# Fitting a minibinder to an acidic face of YpdA

A protein surface rich in carboxylates poses a chemical dilemma. Its charges favor water, so a binder that covers them must offer compensating partners, while still finding something nonpolar to rest against. This site on the sensor histidine kinase YpdA, from Lachnospiraceae, mixes acidic side chains with aromatic rings and an exposed strand edge.

The target sequence: MEWATDTVEIGREMEFVEAYLVLQKYRFGDRLSYDLDVEKKCLNIEIPKLSVVTFVENACIHGIENKTTQGWIFVRIYIEKEDLCIEVEDTGNGMEENEHQKLLDLMRDASIDRLKEKGRVGIINACLRLKMVTDNQVKFALESEKGVGTMVQIRIPYDRK

The starting 63-residue minibinder: HLYVQYLSPADQADPILRDFFSRLREAAERGERTDPALERALAAQGFASRKELRRYINRVYNQ

Here is the predicted structure of the unmutated complex.
Amino acid sequence: MEWATDTVEIGREMEFVEAYLVLQKYRFGDRLSYDLDVEKKCLNIEIPKLSVVTFVENACIHGIENKTTQGWIFVRIYIEKEDLCIEVEDTGNGMEENEHQKLLDLMRDASIDRLKEKGRVGIINACLRLKMVTDNQVKFALESEKGVGTMVQIRIPYDRK
Amino acid sequence: HLYVQYLSPADQADPILRDFFSRLREAAERGERTDPALERALAAQGFASRKELRRYINRVYNQ
């Protein structure tokens, strides 16, 4: 763990997310809205550095940047049924079914060999780090519909010792 | 909760979005659990799911 991946507390990670979104607000103005909600007990949980901001950046680049109308980005981090849940949701362009399935497969099967694929390198790297830190216990879900938006869910078993 | 919300004038002009986001903010300020609060805010506006909310948002802004 400490040899392979830097970790930070979620509270610190959210500082990276906020800084990123402030910069995107200057680019997009009133076309970008966002709602960030992190339950207090999640703030001190450690995750790989840049895990959340990478998905937020992806939501902006692939979901909002190419829209001519306003878009929303939601980030929700909470505990549910003994799992840490991290959700990044956008109202961007969404994906066709084949693109949706291909991305979900890449997230679940993230590996060093997959880093050779062009595009989505940041997402693949983030998923690989999450798998390494959680000993492959992390679960990924992806909901997307063209013209409606995308939601990525990351679920990690949470142990309250 | 760490809670940060940035709404546009268009979001605030739409009564459904304004009410939905106010409910989320107030729930977070009261320390309510995130997932049940989201479900209640969706239900208050007649949305069966967050996907329906996404469709509504796109419809409002793509007019």

The structures here are computed rather than measured, as is every verdict on whether binding rises, falls or holds. Each step mutates the template, meaning the best binder so far.

## 1. Binder position 50

What happens to predicted binding if we go with R to E at position 50?

Prediction: It gets far weaker, and the template stays.

In the binder's fourth helix, R50 forms a salt bridge with target E87 and rests against target E89. Glutamate would probably repel these acids, though the variant has no reliable pose to inspect.

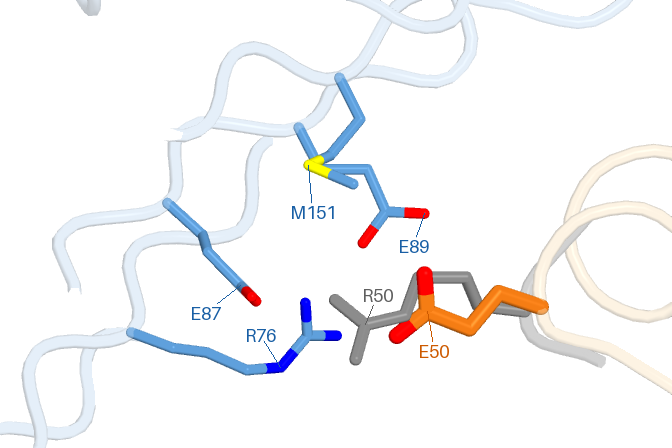
R50E, laid onto the earlier pose near target R76, E87 and E89, with the old side chain gray, the new one orange and target residues blue. Dashes in these pictures mark polar contacts in a single prediction; the text follows the consensus of the predictions, so the two can differ.

## 2. Binder position 54

Does R to M at position 54 leave predicted binding better or worse?

Prediction: Worse, so the template stands.

One helical turn along, binder R54 pairs with target E89 and E143. Methionine lies against target F74, E89, D90 and T91 but cannot form salt bridges. Packing apparently does not replace the charge.

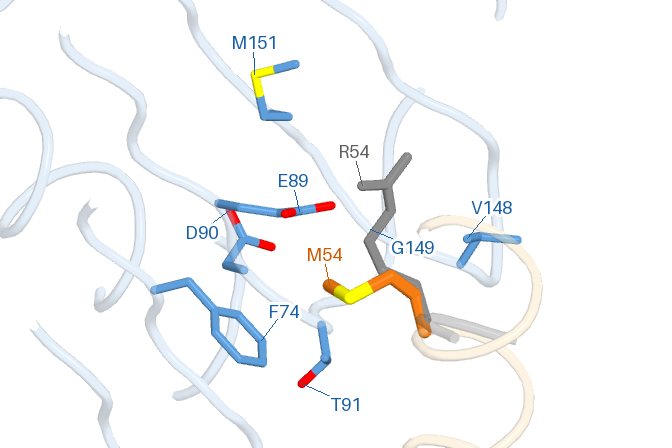
R54M beside target F74, E89, D90 and T91.

## 3. Binder positions 5 and 24

Would Q to N at position 5, with L to R at position 24, count as affinity maturation?

Prediction: Yes, modelled affinity rises, and both mutations enter the template.

On the binder's strand, N5 keeps glutamine's hydrogen bond to target D35 and adds packing against it. In the second helix, L24 only grazes that aspartate, whereas R24 forms salt bridges with target D35 and D37. Charge pairing is a plausible cause, but neither mutation is tested alone.

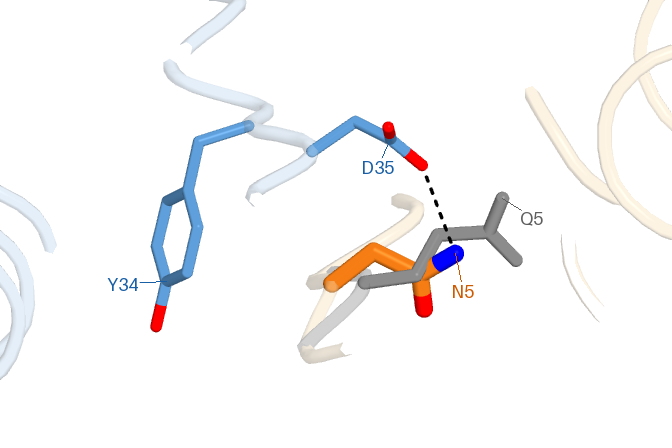
Q5N beside target Y34 and D35.

## 4. Binder positions 50 and 61

After R to W at position 50 and Y to F at position 61, is the binder expected to bind more or less avidly?

Prediction: Far less avidly, it seems, and neither mutation is kept.

Binder W50 lies against target F74, R76 and E89, giving up arginine's salt bridge to target E87. Binder F61 touches target Q70 just as tyrosine does. Position 50 is the likelier culprit, echoing step 1.

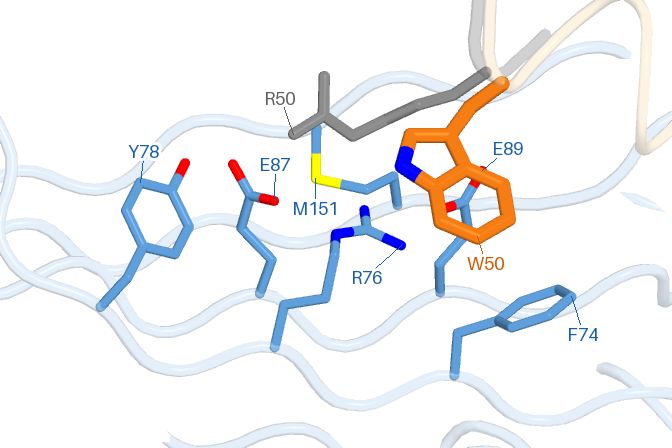
R50W among target F74, R76, E87 and E89.

## 5. Binder position 54

What does R to K at position 54 do to predicted binding?

Prediction: Nothing really, and the template is unchanged.

Lysine retains the salt bridge to target E89 but loses the one to target E143. Binder R50 also lets go of target E87, so that particular pairing seems dispensable. Compared with methionine, lysine suggests that position 54 chiefly needs positive charge.

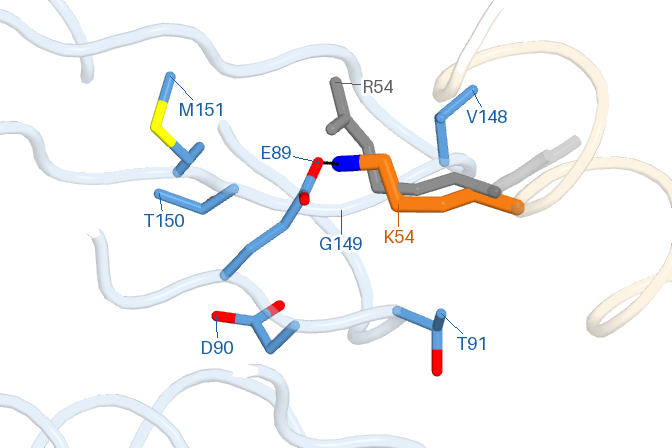
R54K beside target E89, T91 and V148.

## 6. Binder positions 33 and 38

Is predicted binding better or worse with R to F at position 33 and L to W at position 38?

Prediction: Far worse, so both are dropped.

From a binder loop, R33 pairs with target E39 and hydrogen-bonds to the backbone of target I79. Phenylalanine trades these for packing around target E39 and Y78. In the third helix, W38 keeps leucine's contact with target R76 and adds target F74. The bulky rings may fit poorly, but the blame cannot be divided.

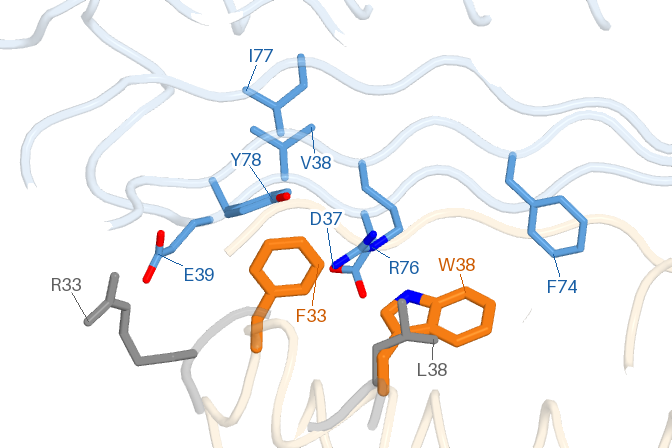
R33F and L38W near target E39, F74, R76 and Y78.

## 7. Binder positions 2 and 53

Would L to D at position 2, with L to I at position 53, mature affinity?

Prediction: No, computed affinity erodes sharply, and the template stays.

Binder L2 nestles against target M14, V38 and L43 and pairs its backbone with that valine. Aspartate loses all this and sits near the like charge of target E18. Binder position 53 merely goes from brushing target F74 to no lasting contact, so the disrupted strand probably matters more.

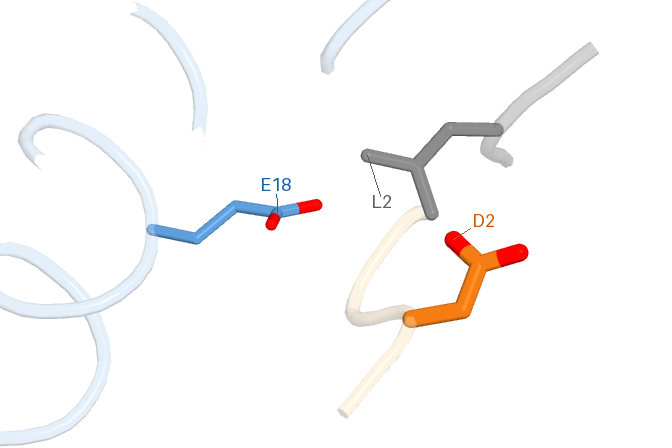
L2D near target E18, with the old binder laid onto the new pose.

## 8. Binder position 55

After R to F at position 55, is modelled binding more or less avid?

Prediction: Apparently neither, so the template keeps arginine.

Binder R55, in the fourth helix, pairs with target E145 and leans on target V148. Phenylalanine loses the salt bridge and only skims the valine. Not every charge pair appears essential.

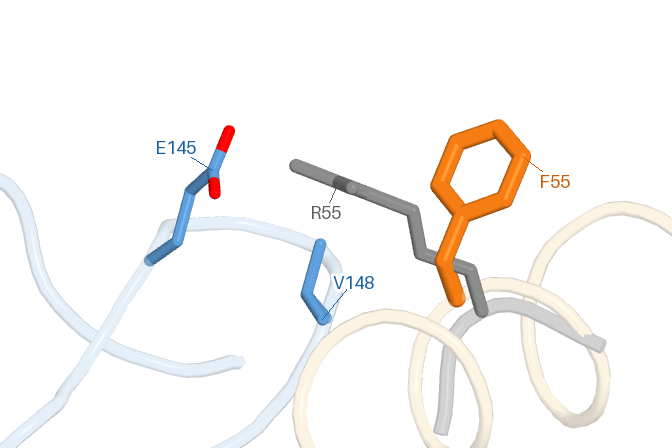
R55F near target E145 and V148.

## 9. Binder position 33

What happens to predicted binding with R to K at position 33?

Prediction: It is roughly unchanged, and the template stands.

Lysine loses arginine's bonds to target E39 and I79 and sits near the positive target K41. Those bonds look optional, so their loss alone is unlikely to explain step 6.

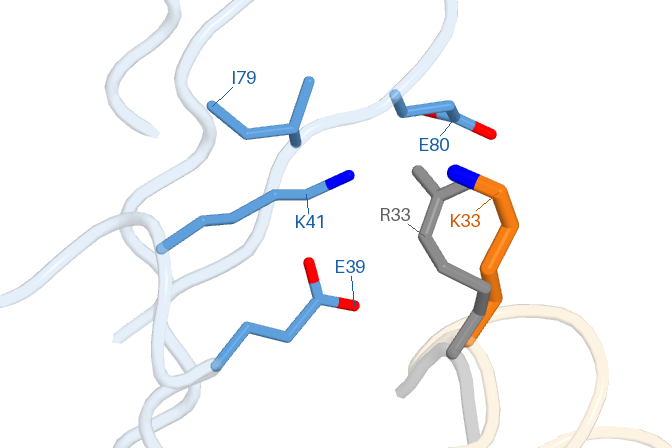
R33K near target E39, K41 and I79.

## 10. Binder position 6

Does Y to R at position 6 leave predicted binding better or worse?

Prediction: Neither; it looks about equal, and tyrosine stays.

On the binder's strand, Y6 touches target K25 and hydrogen-bonds to target D30. Arginine loses these contacts but preserves the packing and backbone pairing with target Y34, which may be what counts.

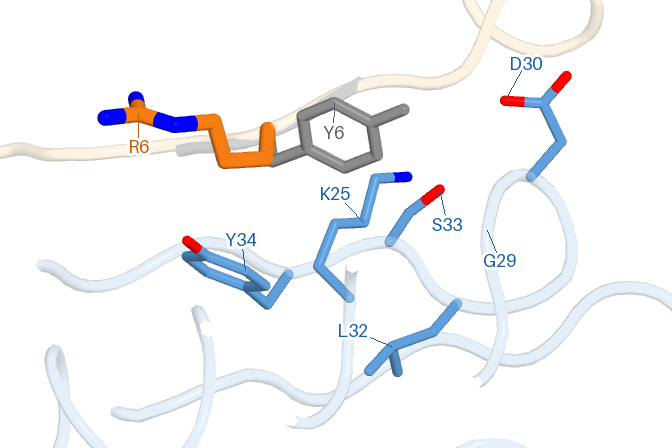
Y6R beside target K25, D30 and Y34.

## 11. Binder position 11

Is D to V at position 11 an affinity-maturing mutation?

Prediction: No, expected affinity falls, and it is discarded.

In the binder's first helix, D11 hydrogen-bonds to target S33 and W72. Valine still touches the tryptophan, but seems to offer too little in exchange for those polar contacts.

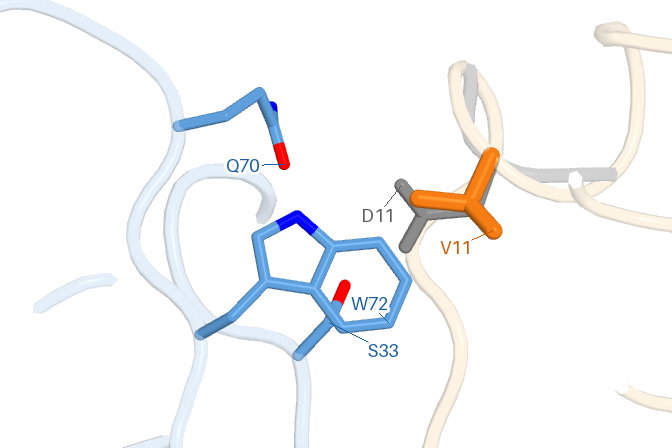
D11V near target S33, Q70 and W72.

## 12. Binder position 34

After T to L at position 34, is modelled binding more or less avid?

Prediction: More avid, it seems, and L34 joins the template.

In the binder's third helix, leucine gives up threonine's side-chain hydrogen bond to target E39 but keeps the backbone one. It still packs against target E39, R76 and Y78, and now reaches target D37. Even charged residues have nonpolar stems, which leucine may cover better.

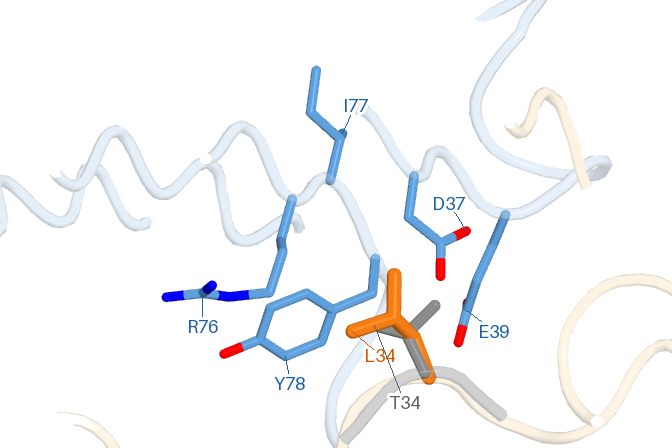
T34L among target D37, E39, R76 and Y78.

## 13. Binder position 11

What happens to predicted binding if we go with D to I at position 11?

Prediction: It weakens, so the template keeps aspartate.

In this template, binder D11 hydrogen-bonds to target S33 and Q70. Isoleucine retains only the packing on target W72. As with valine, a branched hydrocarbon seems a poor substitute.

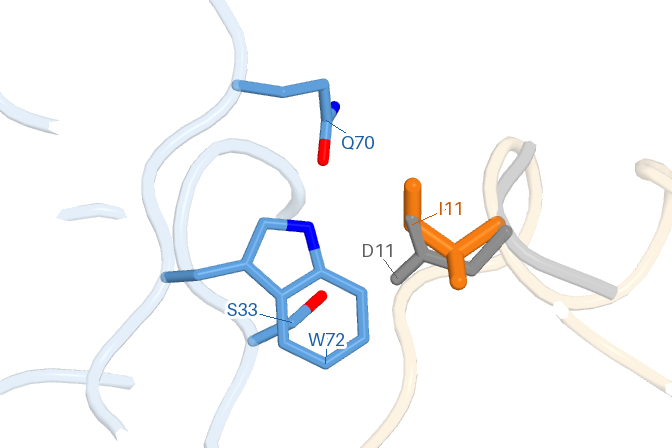
D11I near target S33, Q70 and W72.

## 14. Binder position 35

Is predicted binding better or worse with D to L at position 35?

Prediction: Better, and L35 is carried forward.

Binder D35, in the third helix, rests on target Y78 close to the negative target E80. Leucine packs against both. It probably helps by removing repulsion while giving the aromatic ring a nonpolar neighbor.

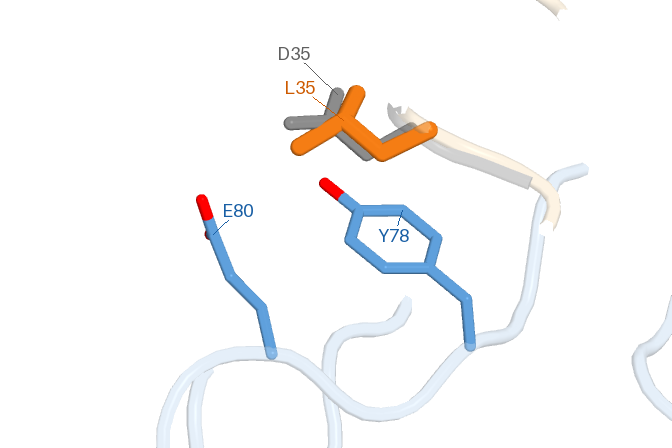
D35L beside target Y78 and E80.

## 15. Binder positions 11 and 38

Would D to S at position 11, with L to F at position 38, mature affinity?

Prediction: No, computed affinity drops, and neither is kept.

Binder S11 preserves aspartate's hydrogen bonds to target S33 and W72. Binder F38 adds target F74 to leucine's contact with target R76. These contacts do not explain the decline, although step 6 also puts a ring at position 38.

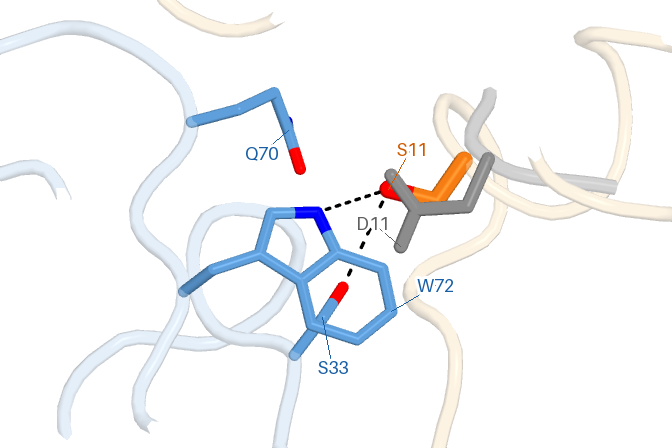
D11S near target S33, Q70 and W72.

## 16. Binder positions 34 and 58

After L to T at position 34 and N to Q at position 58, is modelled binding more or less avid?

Prediction: Apparently neither, so the template stands.

Binder T34 keeps leucine's contacts and adds a hydrogen bond to target D37. In the fourth helix, Q58 retains asparagine's bonds to target K67 and V148 and gains others to the backbone of target T91, G92 and G147. These might offset the loss of leucine, but the effects are not separated.

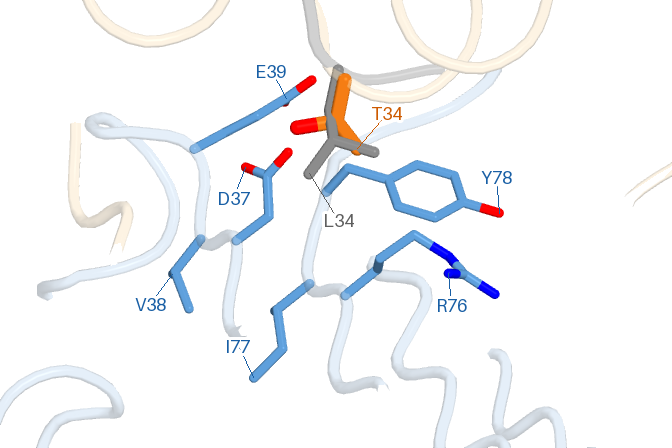
L34T among target D37, E39, R76 and Y78.

## 17. Binder positions 1 and 54

What do H to Y at position 1 and R to M at position 54 do to predicted binding?

Prediction: It gets weaker, and both are left behind.

At the binder's tip, tyrosine keeps histidine's hydrogen bond to target D37 but loses the one to the backbone of target V38. Binder M54 again forfeits the salt bridges to target E89 and E143, which, given step 2, could be explanation enough.

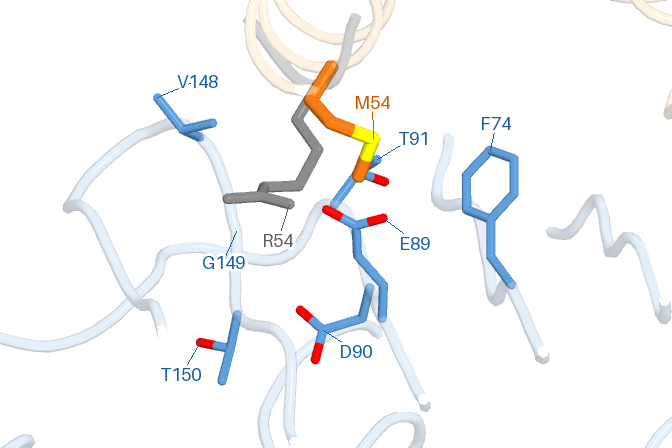
R54M near target F74, E89 and T91.

## 18. Binder positions 11 and 21

Do D to F at position 11 and F to K at position 21 leave predicted binding better or worse?

Prediction: Neither; it looks about equal, and the template stays.

Binder F11 replaces aspartate's hydrogen bonds with packing across target S33, Q70 and W72. In the second helix, K21 loses phenylalanine's contacts with target D35, W72 and F74. The new ring may compensate where valine and isoleucine cannot, though it is not tested alone.

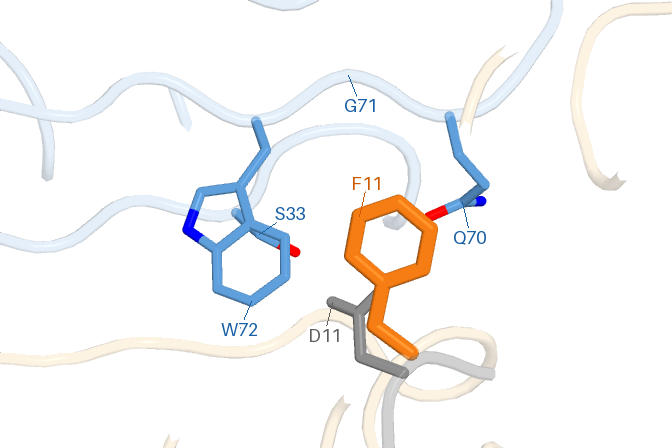
D11F against target S33, Q70 and W72.

## 19. Binder positions 21 and 61

Would F to V at position 21, with Y to T at position 61, mature affinity?

Prediction: No, modelled affinity stays flat, and the template is retained.

Binder V21 loses target D35 and F74 but still touches target W72. Binder T61 meets target Q70 as tyrosine does. Neither ring appears indispensable.

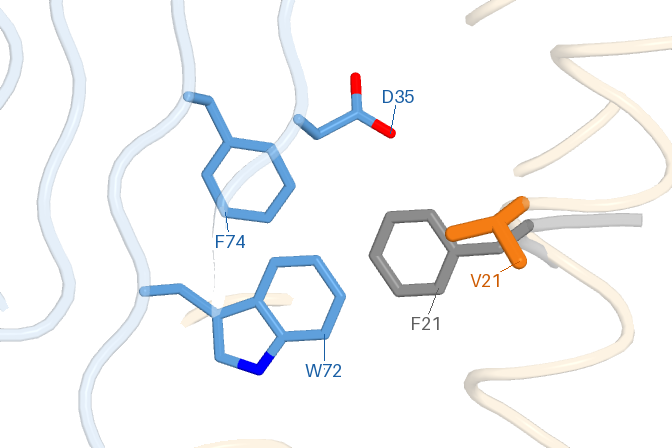
F21V near target D35, W72 and F74.

## What this target wants

The best design is the template from step 14, predicted to bind far better than the start, with a confidently modelled interface. It carries Q to N at position 5, L to R at position 24, T to L at position 34 and D to L at position 35.

Its sequence: HLYVNYLSPADQADPILRDFFSRRREAAERGERLLPALERALAAQGFASRKELRRYINRVYNQ

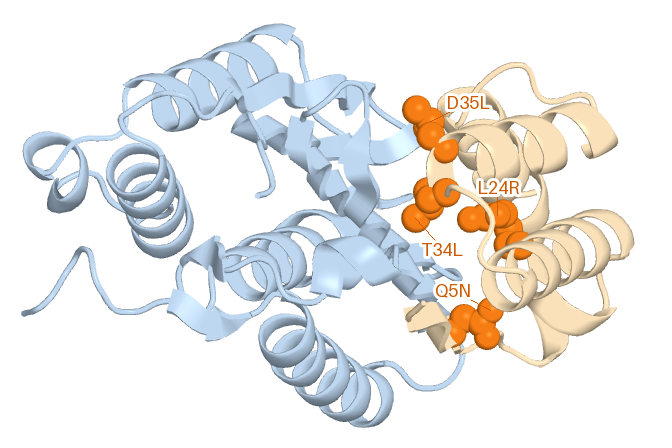
The final complex, with the target pale blue, the binder pale orange and side chains that differ from the start as orange spheres.

The predictions favor a binder strand paired with the target's edge from Y34 to V38, with nonpolar leucine at binder position 2. They favor positive charge facing the target's acids: arginine at binder position 50, arginine or lysine at 54, and the combination of R24 and N5 near target D35 and D37. Around target Y78, they prefer leucine at binder positions 34 and 35. Aspartate remains the best-supported choice at binder position 11, while positions 6, 21, 55 and 61 appear more forgiving.

The predictions argue against placing binder acids near target E80, E87 or, less certainly, E18, and against methionine at binder position 54 or valine and isoleucine at 11. Rings at binder position 38 also look risky, though they appear only alongside other mutations.